The starting design was a 116-residue nanobody modelled against a GYD domain-containing protein from Acidimicrobiales.

Target sequence: MPKAVMFGKYSTEAWKGAVEQGATARETQVRALFESLGASLDGFYMLPGGDWDFMLMVDVPGADTLAAVKKAVSPTGAVVAQDTRVIMTAAEFDASGSGSYNAPNG

Starting nanobody: QVQLQESGGGLVQAGGSLRLSCAASGNSVSGFLMGWYRQAPGKEREFVAGILNEYSNPADSVKGRFTISRDNAKNTVYLQMNSLKPEDTAVYYCAAIDLRRFLDYWGQGTQVTVSS

In silico complex, binder last:
């Protein structure tokens, strides 16, 4: 199952909620979001410096799931910028290349 | 502020069906992440199914048997439970998550009991 990393930046309103309820409550809500979209949250990290506010790692069935996440989250206004990358372990990278890349069917 | 009220629980024989309802009041939940969770005695609360906009997914343990849906005009979310098993016996909770503000709301729960 493909793994992705997502960097994101919160709106002011989302930050107010995160400070009020805590980042652990946000992680629980993010896990529920990914479960509802057929994905699995592997990790969630708050970023105290730099241009991004959080980073997360997620297992997804395929690229259409990443598109579904973007479509579901963008209208909420909570995440005002994001950068999402498919990632591989070194072993996965070494094992690929004997054919064309294809997303797994869901 | 959102209040959630579950209904539709009860006693049912194995193989039967139930439809749970979760009526929301106080505010529209049309943009919220809505979900059903369940908790059996002595166990942790577990995810059953979730819906956000047109996207929905049941947990693997109930896939093919349970379906979540929503009616935004009635501000209500449903869980259709088919082919029920004794293992499905639990208190079922509805949850609404406002992803914009990191606020979540929970109902009081409704008991579902599946007799063998």
């Amino acid at each position: 199952m493909p793994k992705a990393v997502m960097f994101g930046k919160y709106s002011t309103e989302a930050w107010k909620g995160a400070v009020e309820q805590g980042a652990t409550a946000r992680e629980t809500q993010v896990r529920a979001l990914f479960e509802s979209l057929g994905a699995s949250l592997d990790g969630f990290y708050m970023l105290p410096g730099g241009d991004w506010d959080f980073m997360l790692m997620v297992d997804v069935p395929g690229a259409d799931t990443l598109a579904a996440v973007k479509k579901a989250v963008s209208p909420t206004g909570a995440v005002v910028a994001q950068d999402t990358r498919v990632i591989m372990t070194a072993a996965e990278f070494d094992a690929s290349g004997s054919g064309s890349y294809n997303a797994p069917n869901g | 502020q959102v209040q959630l009220q579950e209904s539709g629980g009860g006693l049912v024989q194995a193989g039967g069906s139930l439809r749970l309802s979760c009526a929301a009041s106080g505010n529209s939940v049309s943009g919220f992440l809505m979900g059903w969770y369940r908790q059996a005695p002595g166990k942790e609360r577990e995810f059953v199914a979730g819906i956000l906009n047109e996207y929905s997914n049941p947990a693997d343990s109930v896939k093919g048997r349970f379906t979540i849906s929503r009616d935004n005009a009635k501000n209500t979310v449903y869980l259709q439970m088919n082919s029920l098993k004794p293992e499905d016996t639990a208190v079922y909770y509805c949850a609404a998550i406002d992803l914009r503000r990191f606020l979540d709301y929970w109902g009081q729960g409704t008991q579902v009991t599946v007799s063998s």

Residues are numbered sequentially along each chain, without antibody-specific numbering. All structures and outcomes here were computed, and no binding was measured.

The nanobody sat mostly on helices. In CDR3, Arg100 and Arg101 formed salt bridges with target Glu13, while Phe102 lay against target Arg26 and Gln29. CDR1's Leu33 and framework Phe47 covered the target's Ala32 to Ser36 stretch. In CDR2, Tyr55 rested on target Leu37 and Ala68, and Asn57 hydrogen-bonded to the backbone of target Glu35. Each variant was compared with its parent, the best design up to that point.

## Variant 1: F102N and D104T

In CDR3, Phe102 had a backbone hydrogen bond to target Gln29, while Asp104 only grazed target Gln21 and Gln29. The pair was predicted to be beneficial and became the parent. Asn102 kept that bond and added one to the backbone of target Ala14, and Thr104 bonded to target Gln21 and Gln29. Neutral polar groups may suit this glutamine-lined surface, though neither swap was tested alone.

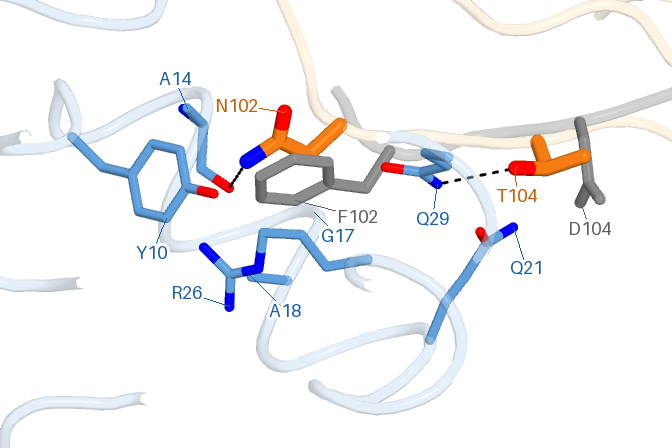
F102N and D104T near target Ala14, Gln21 and Gln29, with old side chains gray, new ones orange and target residues blue. Dashes in these pictures mark polar contacts in a single prediction; the discussion ignores those that don't recur across predictions.

## Variant 2: G50S and N102R

CDR2's Gly50 brushed target Ser36, and Asn102 sat between target Ala14 and Arg26. The variant scored far below the parent and was dropped. It could not be placed reliably on the target. An arginine beside target Arg26 might be repelled, or position 50 might lack room for a side chain.

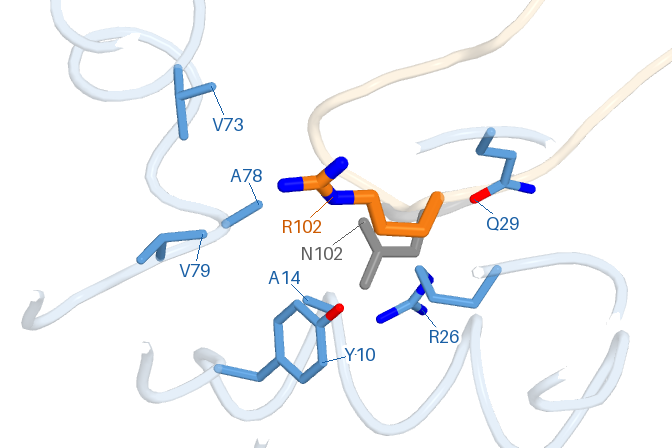
N102R with target Ala14, Arg26 and Gln29.

## Variant 3: L52Y and N102L

CDR2's Leu52 touched target Ala72, and Asn102 bonded to the backbone of target Ala14. Predicted binding was essentially unchanged, so the parent stayed. Tyr52 gained a hydrogen bond to the backbone of target Ala72, while Leu102 traded the Ala14 bond for contact with target Tyr10. Gains and losses may have cancelled.

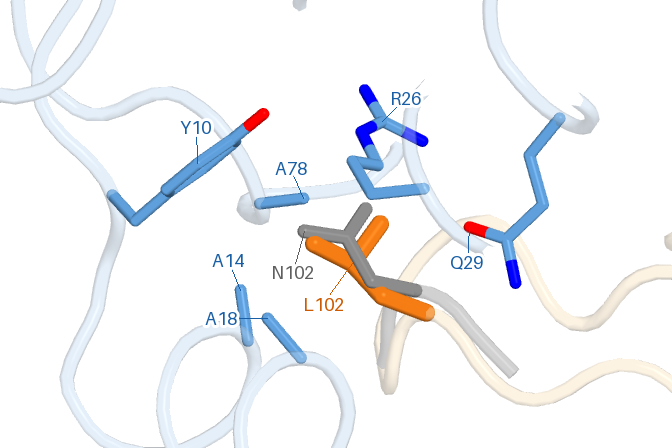
N102L with target Tyr10, Ala14 and Arg26.

## Variant 4: P58A and R100L

CDR2's Pro58 had no lasting target contact, whereas Arg100 paired with target Glu13 and touched Thr76. This variant outperformed the parent in silico and replaced it. Ala58 also stayed off the target. Leu100 settled against target Glu13, Gly77 and Ala78, and the backbones of Leu99 and Leu100 bonded to target Arg26. A compact hydrophobe may suit that spot better than a charge, although removing the proline could also have helped.

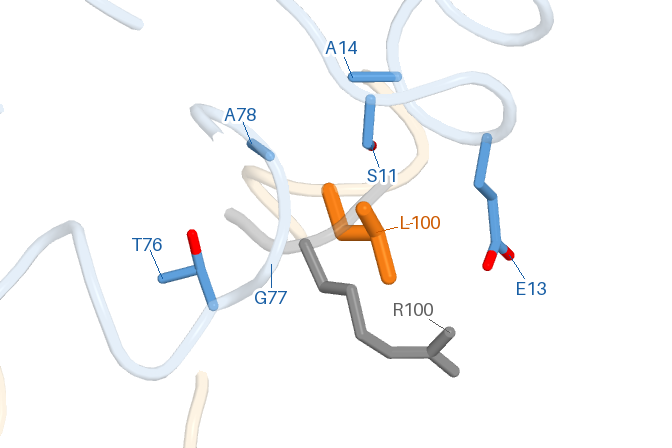
R100L with target Glu13, Gly77 and Ala78.

## Variant 5: L100F

This swap put an aromatic ring where Leu100 met target Glu13, Gly77 and Ala78. It was expected to reduce affinity sharply and was discarded. Phe100 reached target Thr76 but lost the backbone bond to target Arg26, and Arg101 lost its salt bridge. The ring was probably too bulky for the loop to stay seated.

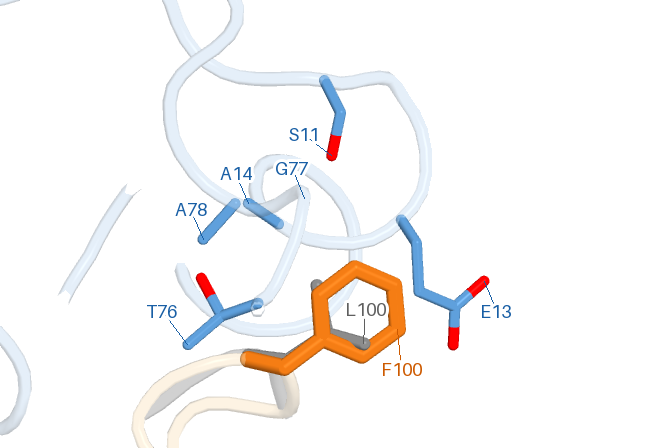
L100F with target Glu13, Thr76, Gly77 and Ala78.

## Variant 6: N53S

Asn53 in CDR2 only skimmed target Lys71 and Ala72. Serine improved predicted binding and was carried forward. It made no stable contact itself, but Tyr55 now reached target Ala72 and Asn57 reached target Leu37. The smaller residue may have let its neighbors settle closer.

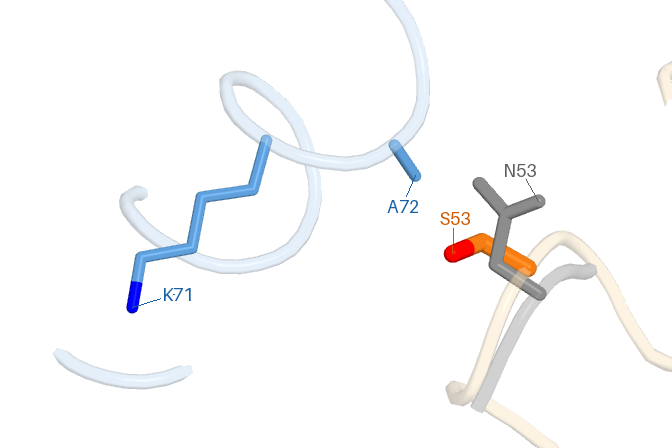
N53S with target Lys71 and Ala72.

## Variant 7: I51L

CDR2's Ile51 had only a marginal contact with target Ser36. The swap was predicted to be neutral and was not kept. Leucine was just as peripheral, as might be expected for a similar side chain contributing little to the interface.

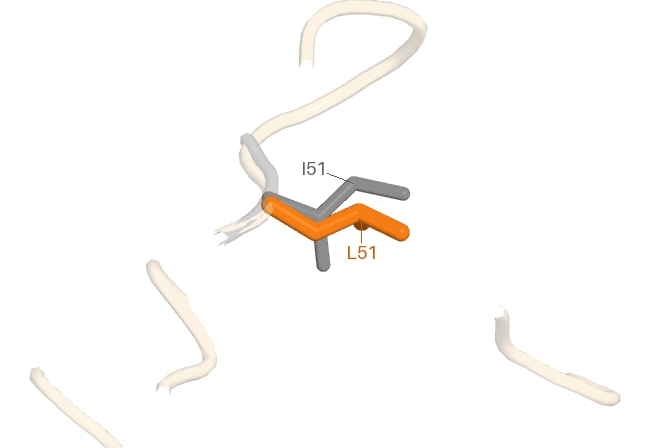
I51L, with no target residue close enough to draw.

## Variant 8: N57W and L99S

Asn57 hydrogen-bonded to the backbones of target Glu35 and Ser36, and CDR3's Leu99 lay against target Gln29. The pair underperformed badly in silico and was rejected. No trustworthy binding mode emerged. Tryptophan may not fit at the helix end where asparagine bonded, and serine would offer less nonpolar surface than leucine.

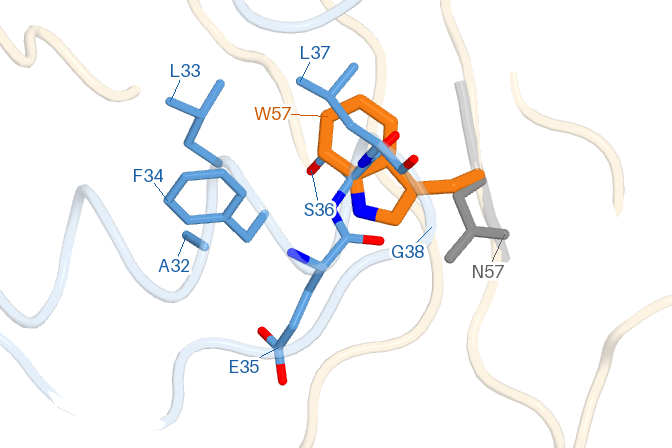
N57W, laid onto the earlier design's pose, with target Glu35, Ser36, Leu37 and Gly38.

## Variant 9: D98A

Asp98 in CDR3 hardly reached target Gln29. Alanine scored below the parent and was set aside. Its own contact was equally faint, but Asn102 lost its hold on target Gly17 and Ala25 while gaining a bond to Arg26, and Tyr55 left target Ala72. The aspartate may help shape the loop, since its direct contacts do not explain the result.

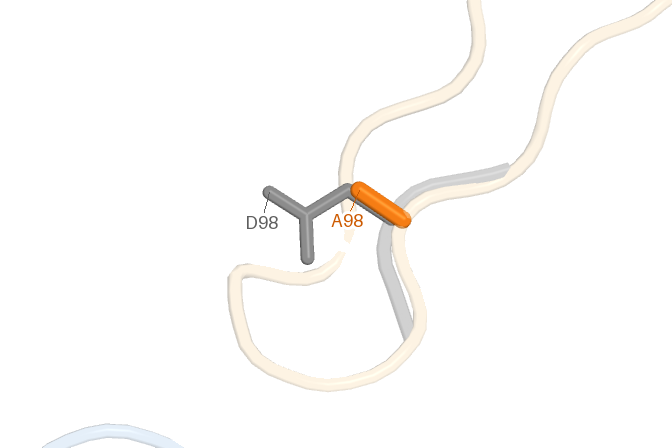
D98A, with no target residue within drawing range.

## Variant 10: L33F and I97L

The binder's Leu33 rested on target Ala32 and Leu33, and CDR3's Ile97 on target Gln29. Predicted binding was greatly reduced, and the parent stood. Phe33 met target Ser36 instead of the hydrophobic pair. Leu97 still touched target Gln29, but Asn102 lost its backbone bond there. Poor fit of the ring is plausible, though either swap could be responsible.

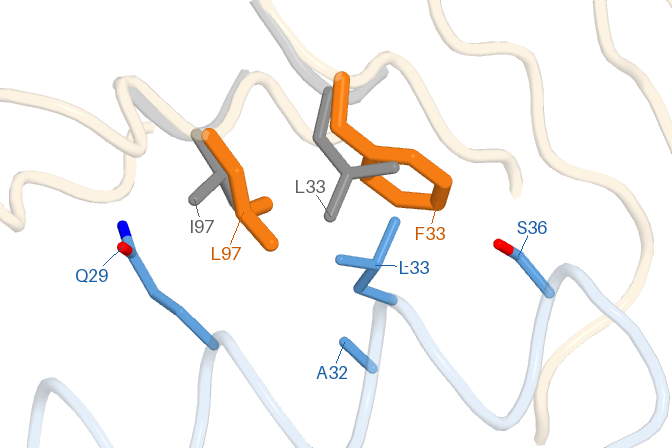
L33F and I97L with target Gln29, Ala32, Leu33 and Ser36.

## Variant 11: Y55L

CDR2's Tyr55 spanned target Leu37, Ala68, Lys71 and Ala72. Leucine was predicted to be deleterious and was not adopted. It retained only the Leu37 and Ala68 contacts, suggesting that a broad ring is needed to cover this largely nonpolar patch.

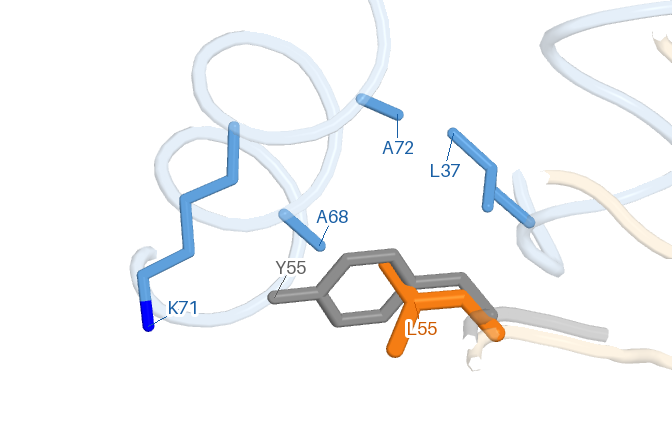
Y55L with target Leu37, Ala68, Lys71 and Ala72.

## Variant 12: S56T and T104Y

CDR2's Ser56 grazed target Ser36, and Thr104 hydrogen-bonded to target Gln29. The variant fell far below the parent in silico and was dropped. Thr56 remained marginal. Tyr104 made new contacts with target Ala25 and Thr28, but Asn102 and Leu103 lost their backbone bonds to target Gln29. Despite new bonds to that glutamine, the ring may have pushed CDR3 out of register.

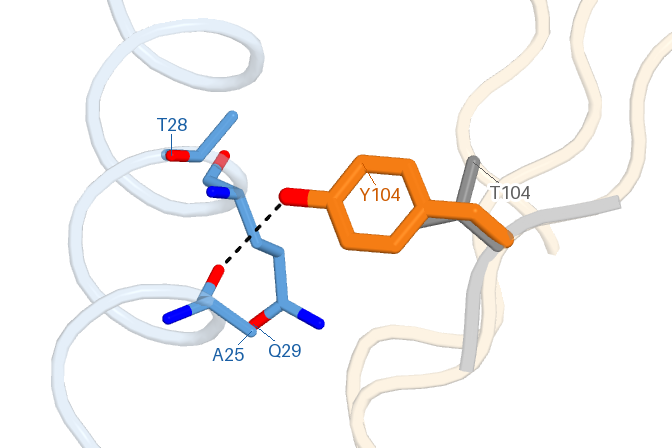
T104Y with target Ala25, Thr28 and Gln29.

## Variant 13: L33I and G50N

The binder's Leu33 covered target Ala32 and Leu33, with Gly50 just brushing target Ser36. Together the swaps were expected to reduce affinity severely, so neither was kept. Ile33 lost target Ala32, and Asn50 pressed on target Ser36 while Phe47 came away from target Glu35 and Ser36. Crowding at position 50 would also fit variant 2, but neither case isolated it.

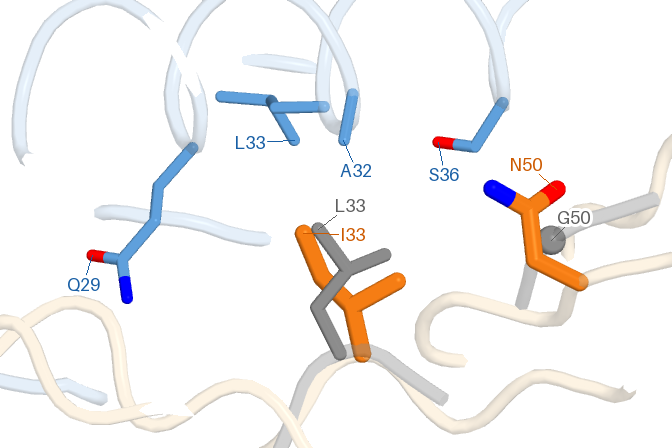
L33I and G50N with target Ala32, Leu33 and Ser36.

## Variant 14: I97D and L99G

Ile97 and Leu99 both leaned on target Gln29, with Leu99's backbone bonded to target Arg26. This variant underperformed in silico and left the parent in place. Asp97 formed a salt bridge with target Arg26, but Gly99 lost the backbone bond and nearly all contact. The new charge pair apparently could not offset lost packing and a possibly looser loop.

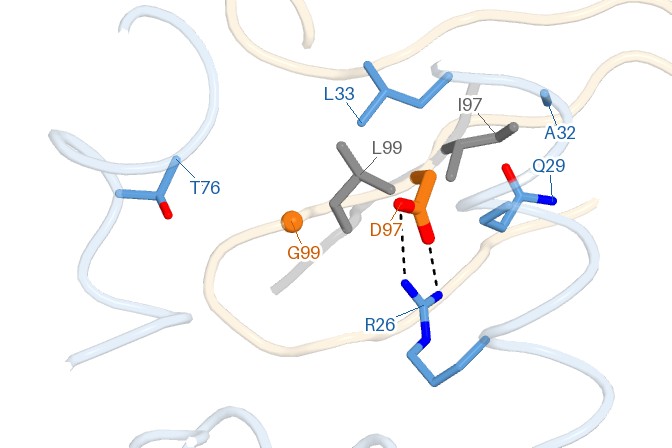
I97D and L99G with target Arg26 and Gln29.

## Variant 15: L99F

Here the only swap was at Leu99, beside target Arg26 and Gln29. Predicted binding was reduced, and leucine stayed. Phe99 kept those contacts and added target Val30 and Leu33, yet Tyr55 slipped off target Ala72 and Arg101 packed less against target Glu13. Accommodating the ring may have shifted the whole nanobody.

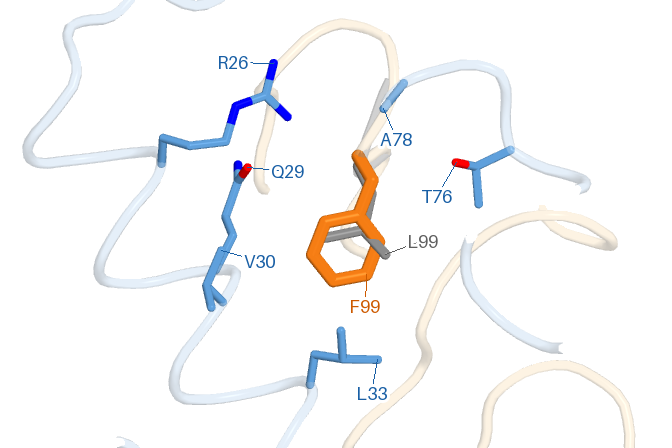
L99F with target Arg26, Gln29, Val30 and Leu33.

## Variant 16: Y55M and L100K

Tyr55 bridged target Leu37 and the Ala68 to Ala72 stretch, while Leu100 nestled among target Glu13, Ala14, Gly77 and Ala78. The pair was predicted to be strongly deleterious and was rejected. Met55 lost target Lys71 and Ala72, as leucine had. Lys100 touched only target Thr76, with no salt bridge to Glu13. Both sites probably suffered from lost nonpolar contact.

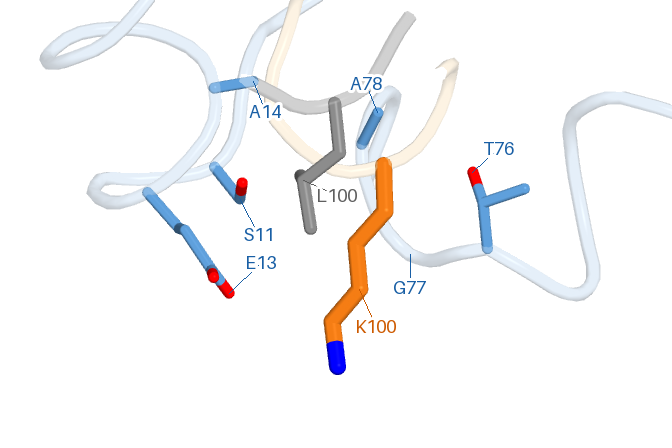
L100K with target Glu13, Thr76, Gly77 and Ala78.

## The final design

The best design was variant 6, carrying N53S, P58A, R100L, F102N and D104T. It scored far above the start, with a confidently predicted interface.

Final nanobody: QVQLQESGGGLVQAGGSLRLSCAASGNSVSGFLMGWYRQAPGKEREFVAGILSEYSNAADSVKGRFTISRDNAKNTVYLQMNSLKPEDTAVYYCAAIDLLRNLTYWGQGTQVTVSS

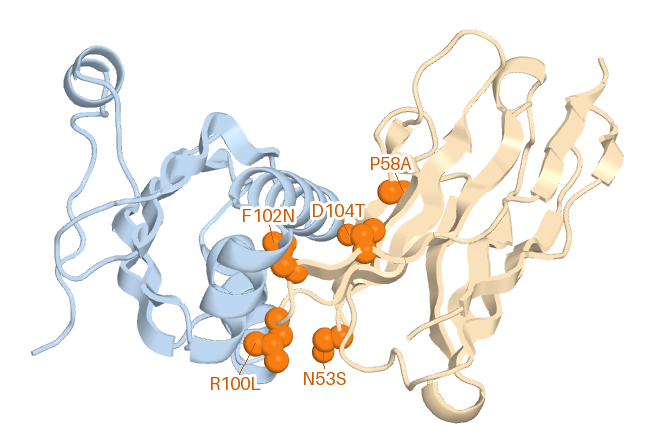
The final complex, with the target pale blue, the binder pale orange and side chains that differ from the start as orange spheres.

The predictions favor a CDR3 held by hydrogen bonds, many from its backbone, to target Arg26 and Gln29. That means leucine at binder positions 99 and 100, Arg101 paired with target Glu13, and compact polar residues at 102 and 104, although Leu102 was tolerated alongside Tyr52. Elsewhere they favor Leu33 against target Ala32 and Leu33, Phe47 and Asn57 around target Glu35 and Ser36, and Tyr55 across target Leu37 to Ala72's helix. Behind these contacts, a small Ser53 and the native Asp98 were preferred.

The predictions argue against phenylalanine at 99 or 100 and against losing the ring at 55. Less certainly, because these swaps came in pairs, they disfavor a side chain at 50, replacing Leu33, bulk at 57 or 104, a tiny residue at 99, and positive charge at 100 or 102. Extra local contacts tended not to help when the neighboring residues lost their hold.